Designing a minibinder against DlpA protein

The target is DlpA protein: MYSPSYLASPDVRVCGPAYTVKMVSQQDTTAPKPKQHFVDAAQAYPGHVMVVTAPSLNRSAVWGGLMTARAQYLDLKGVVLDGRCRDLMEHREAGFAVFARGHSTQGQSPFTRPSELNVPITISDPTTEGKEGEGSKNPKMPSVTVRPGDLVLADMDGVVIVPPSVAADVIRQAEKGRREDEKCMQDIKAGMPVKEAFAKNRT

The starting binder is: GIEEELEKMKELSDHFKKVVQALSYVRRYIRLEIDYLRETGRDEEADKLEKKHSPLLAGDSVFSFGSSDDFF

All structures and effects on binding described here are computed, not measured, and may be mistaken.

What happens with S to R at position 64 and F to L at position 65? In this binder loop, S64 grazes the target's V159 and V160, while F65 rests against M1, V80, I123 and V159. No real change in binding is expected, so the starting design stays. R64 and L65 only skim the target, and the backbone hydrogen bond from position 65 to V159 disappears. The contacts do not explain why this is tolerated.

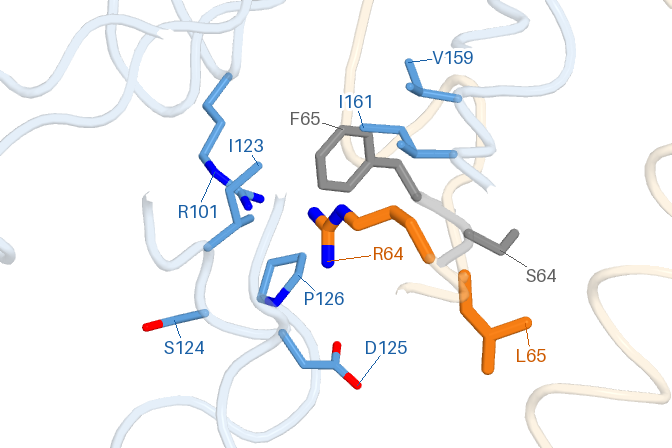
F to L at position 65 and S to R at position 64, with old side chains gray, new ones orange, and target residues including I123 and V159 blue. Here and below, any dashes link polar atoms that lie close in one sampled model; the text follows the consensus of the predictions, so the two can differ.

What about L to I at position 23, in the second helix, and D to L at position 70, in the tail? L23 brushes the target's V170, and D70 has no lasting partner. The pair is expected neither to help nor to hurt, and is dropped. The new side chains are just as uninvolved, which probably explains it.

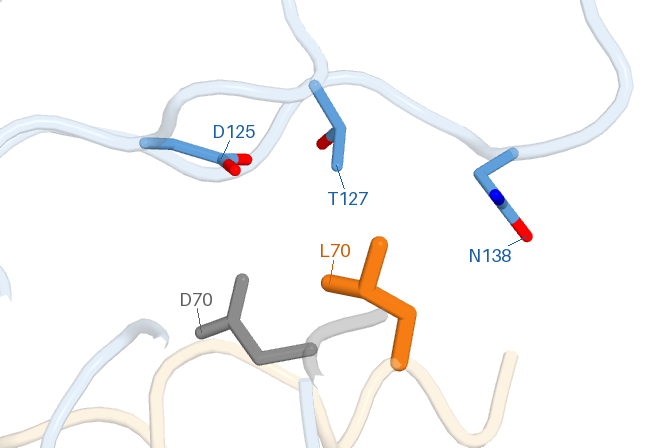
D to L at position 70, with the old binder overlaid on the new pose, near target D125, T127 and N138.

How does the binder fare with M to L at position 9 and R to A at position 28? M9, in the first helix, touches the target's C15, L151 and I171, and R28, in the second, touches M141. Predicted binding holds steady, and neither edit is kept. L9 loses I171 and A28 has no partner, but the binder shifts and its F16 gains contacts that may compensate.

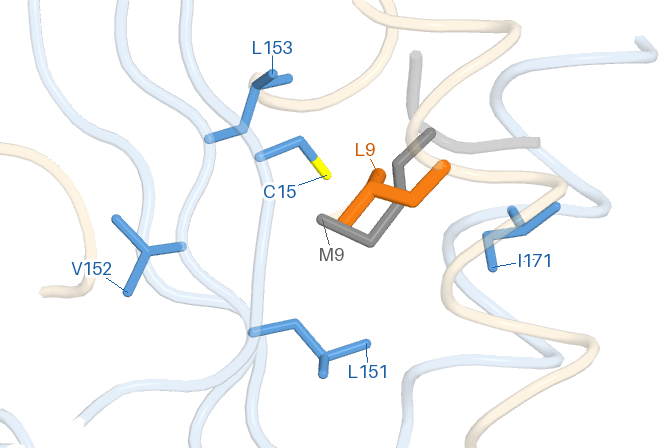
M to L at position 9, with target C15, L151 and I171.

What comes of L to I at position 6 and D to H at position 60? L6, in the first helix, lies on the target's C15 and G16, while the loop residue D60 makes no stable contact. The expected effect is neutral, leaving the start in place. I6 keeps the same partners and H60 reaches target P163, a gain perhaps offset as the binder shifts and its F63 loses a backbone hydrogen bond to target I161.

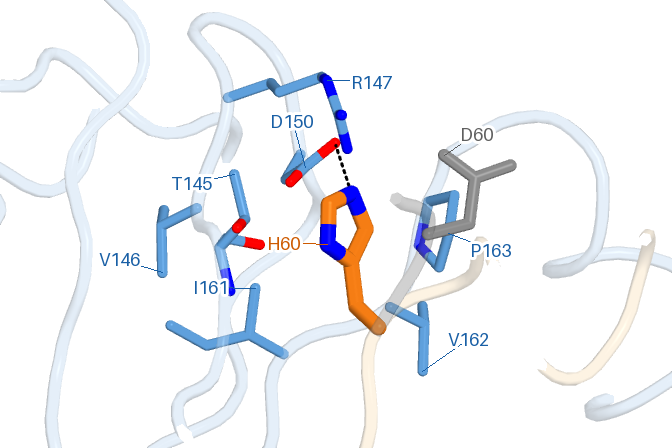
D to H at position 60, with the old binder overlaid on the new pose, near target R147, I161 and P163.

And R to F at position 28 with S to F at position 64? R28 leans on the target's M141, and S64 is just within reach of V159 and V160. These edits are expected to make little difference and are set aside. F28 spreads over target K140, M141 and P142, and F64 meets V159. However, the binder's F63 lets go of target I123 and V144, so the design seems to trade one patch for another.

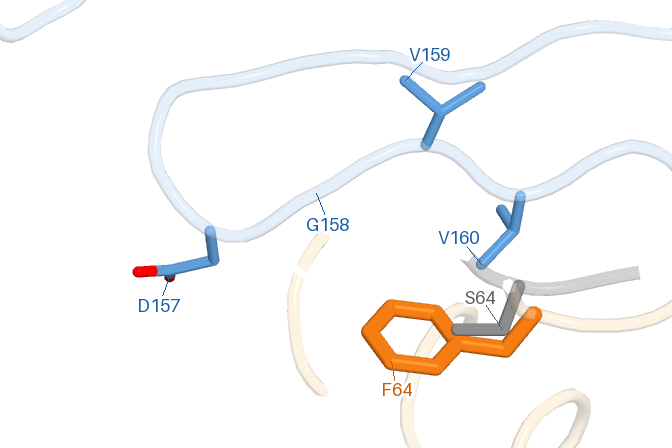
S to F at position 64, with target V159 and V160.

What follows from E to Y at position 5 and F to W at position 16? E5, in the first helix, touches the target's I171, and F16, opening the second, sits among L153, V160, V162, V170 and I171. This pair is expected to help, and it becomes the best design so far. The binder shifts, with Y5 covering target A167, A168 and I171, and W16 lying across R13, C15, L153, A154 and D155. The larger rings plausibly bury more surface, though neither can be credited alone.

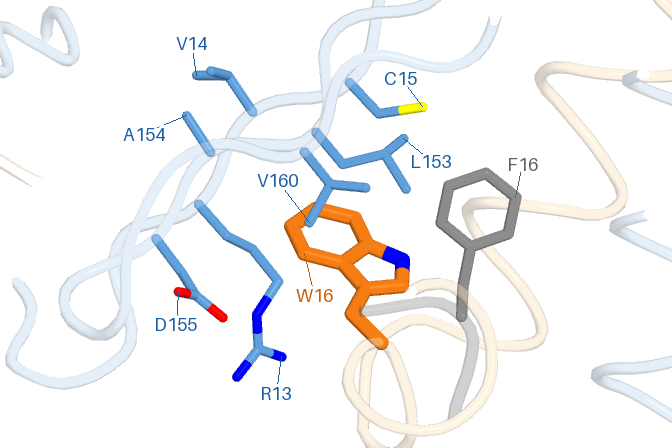
F to W at position 16, with target R13, C15, L153 and D155.

What do the loop edits G to E at position 59 and S to G at position 67 do? G59 grazes the target's S143, and S67 has no regular partner. They are expected to hurt and are discarded. E59 gains a hydrogen bond to target T145 and a salt bridge with R147, so its contacts do not explain the decline. Moving a glycine may change which shapes the loop prefers.

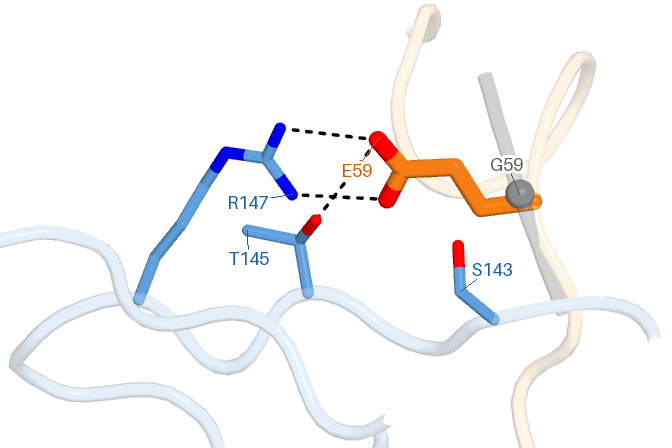
G to E at position 59, with target S143, T145 and R147.

How about L to V at position 12 and K to S at position 18? L12, in the first helix, lies along the target's A174, E175 and R178. K18, in the second, touches A174 and G177 and forms a salt bridge with D181. The edits are expected to hurt badly, and neither is kept. V12 falls short of R178, S18 loses the salt bridge, and the binder's W16 leaves target R13, L153 and A154. Shorter side chains may seat the binder less well on this target helix.

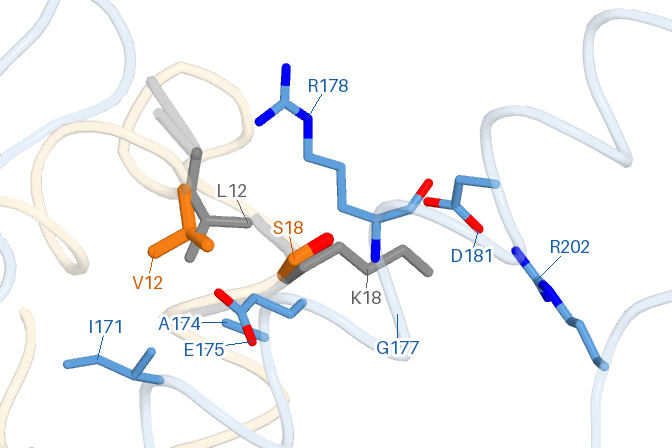
K to S at position 18 and L to V at position 12, with target A174, R178 and D181.

What if K to S at position 18 comes with L to V at position 6? K18 pairs with the target's D181, and L6 spans C15, G16, P17 and L151. Binding is expected to stay about level, so the best design so far stands. V6 retains only C15, and S18 only A174. The salt bridge appears dispensable, perhaps because K18 also sits near the positive R202 of the target. That casts suspicion on V12 in the previous design.

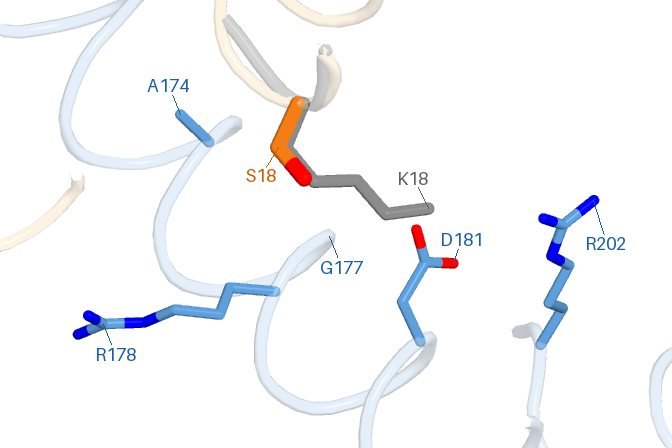
K to S at position 18, with target A174, D181 and R202.

Where do W to F at position 16 and F to L at position 65 lead? W16 covers the target patch around C15 and L153, and F65 now touches M1, L81, D82, A100 and R101. Together they are expected to hurt, so W16 and F65 remain. The binder shifts, F16 returns to its original partners, and L65 rests only on target V159. Since L65 was tolerated earlier, losing tryptophan is a likely cause, although F65 has different contacts to lose in this pose.

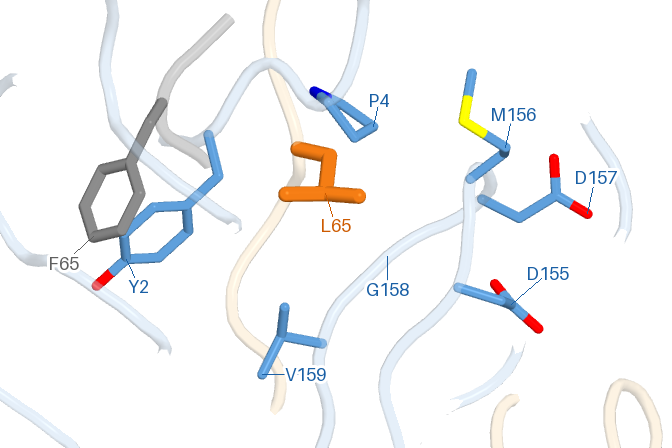
F to L at position 65, with the old binder overlaid on the new pose, near target D157, G158 and V159.

What is the effect of P to Y at position 55 and L to F at position 56? In the third helix, P55 touches the target's R147 and L56 touches V166. The edits are expected to help, and both join the best design so far. Y55 stays against R147, while F56 reaches P163 as well as V166. Aromatic rings generally sit well against arginine and proline, and removing the binder's proline may also steady its helix.

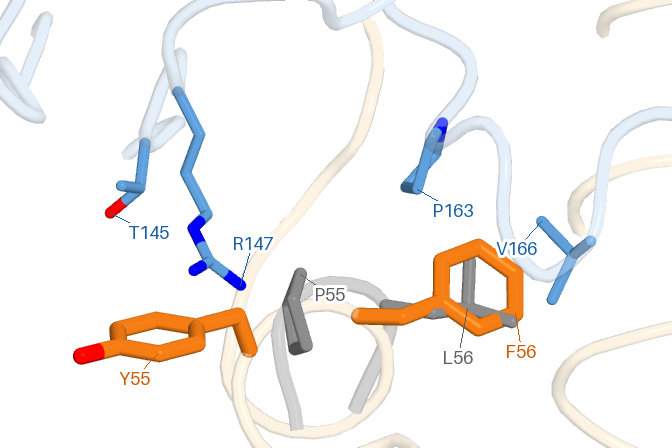
L to F at position 56 and P to Y at position 55, with target R147, P163 and V166.

How do W to Y at position 16 and K to A at position 18 turn out? W16 lies on the target's R13, C15, L153, A154 and D155, and K18 pairs with D181. They are expected to hurt and are not adopted. Y16 keeps D155 but moves toward D157, G158 and V160, and A18 touches only A174. Shortening K18 was tolerated once, so the smaller ring at position 16 is the likelier cause.

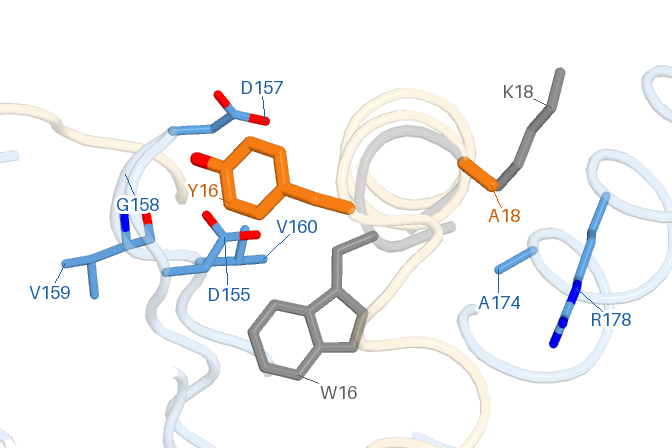
W to Y at position 16 and K to A at position 18, with target D155, V160 and A174.

What results from L to D at position 23 and Y to R at position 55? L23 now nestles against the target's V162 and V170, and Y55 against R147. This combination is expected to hurt severely and is dropped. The binder cannot be placed reliably, so its new contacts are unknown. Plausibly, aspartate is costly to bury between valines, and arginine is repelled by R147.

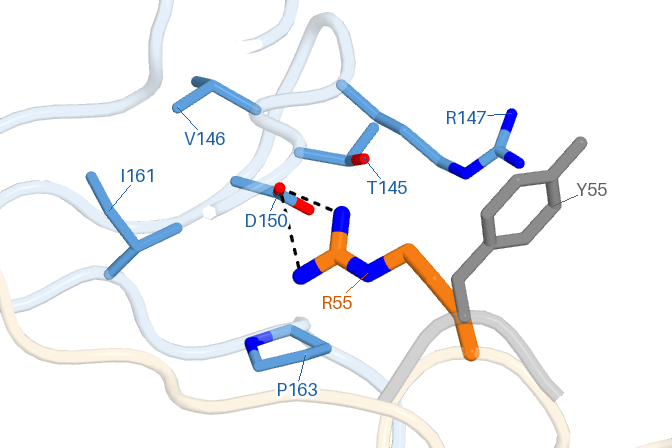
Y to R at position 55, with target R147, D150 and P163.

What about L to F at position 23 and Y to W at position 25? Along the second helix, L23 meets the target's V162 and V170, and Y25 meets Q173. These edits are expected to hurt greatly, and the best design so far is unchanged. Both residues keep their partners and F23 adds target V160, but the binder's M9 loses L151 and its W16 loses R13. The extra bulk may disturb the fit elsewhere.

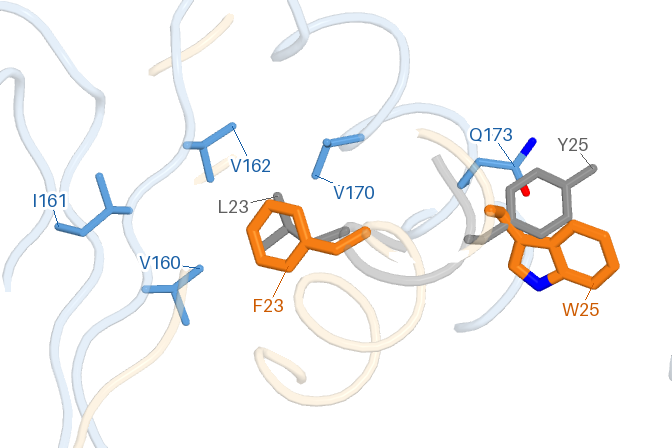
L to F at position 23 and Y to W at position 25, with target V162, V170 and Q173.

What happens with L to I at position 12 and D to E at position 14? L12 rests on the target's A174, E175 and R178, and D14, in the following loop, forms a salt bridge with R13. Though chemically modest, the edits are expected to hurt a great deal and are left out. Both new side chains merely brush those partners, and the binder's W16 slips off target R13 and C15. Like valine, isoleucine branches next to the backbone and may fit position 12 poorly, though the lost salt bridge could matter too.

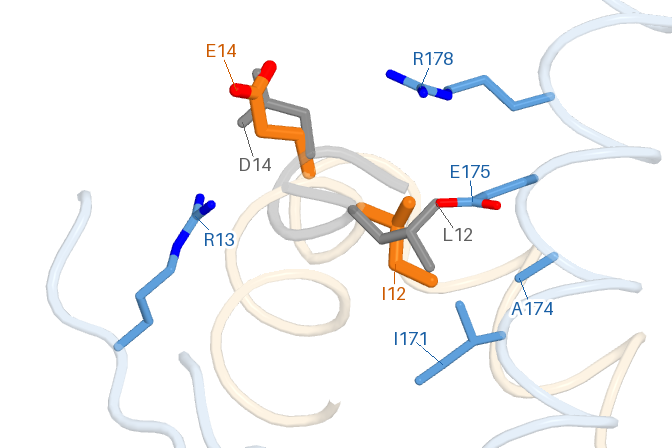
L to I at position 12 and D to E at position 14, with target R13, A174 and R178.

How does a design with D to E at position 60 and F to V at position 71 compare? D60 forms a backbone hydrogen bond with the target's S143, and F71, in the tail, has no consistent contact. Little change in binding is expected, and the edits are not carried forward. E60 adds a contact with target P142 and keeps the bond, presumably because it does not depend on the side chain.

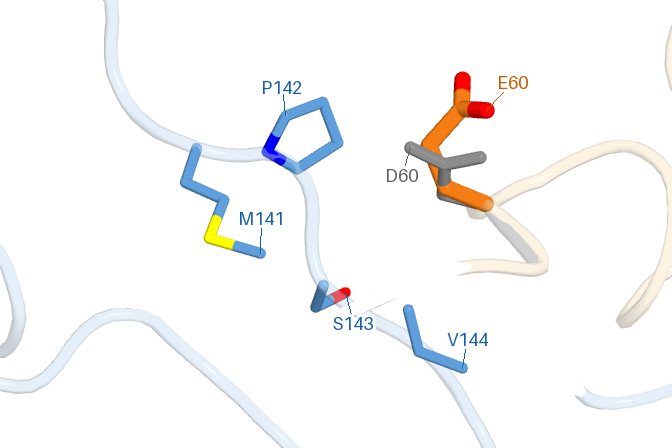
D to E at position 60, with target P142 and S143.

What comes of W to M at position 16 and H to L at position 53? W16 stretches from the target's R13 and C15 across to D155, while H53, in the third helix, skims S165 and V166. The pair is expected to hurt sharply and is rejected. The binder shifts, M16 keeps target L153 but turns toward V170, I171 and A174, and L53 finds no partner. A flexible methionine probably cannot replace the broad ring, although the edit at position 53 may contribute.

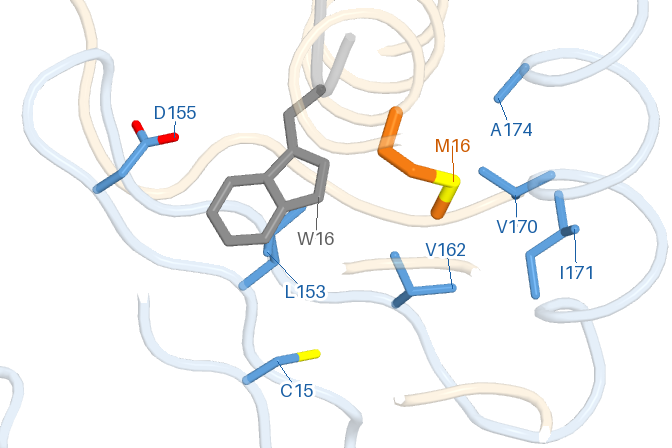
W to M at position 16, with target L153, V170, I171 and A174.

The best design overall carries Y5, W16, Y55 and F56, and is predicted to bind far better than the start: GIEEYLEKMKELSDHWKKVVQALSYVRRYIRLEIDYLRETGRDEEADKLEKKHSYFLAGDSVFSFGSSDDFF

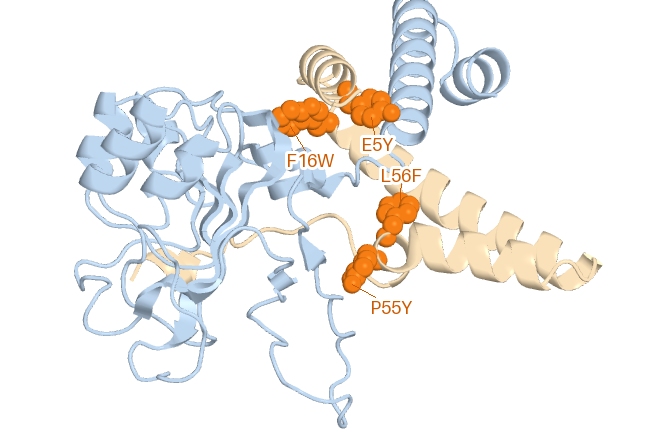
The whole final complex, with the target pale blue, the binder pale orange, and side chains that differ from the start as orange spheres.

What does this target want from a binder? The predictions favor broad, well-fitted nonpolar contact. The clearest preference is tryptophan at binder position 16, over the target's R13, C15 and L153 to D155, since every design replacing it fares worse, though always alongside another edit. They also favor tyrosine at position 5 against target A167, A168 and I171, and aromatic rings at positions 55 and 56 against R147, P163 and V166. These arrive in pairs, so their individual shares are unknown.

Leucine appears to suit binder position 12, on the target helix near A174 and R178, and position 23, against V162 and V170. The best design also keeps the binder's M9 among nonpolar target residues, its D14 paired with target R13, and its F63 and F65 around target V80 and I123, beside backbone hydrogen bonds to V159 and I161. The salt bridge from binder K18 and the tail side chains at positions 70 and 71 seem to matter little.

The predictions argue against smaller residues at position 16, valine or isoleucine at position 12, charge or extra bulk at position 23, and a positive charge facing the target's R147. They also suggest that a new contact is not enough by itself, especially when established ones are lost along the way.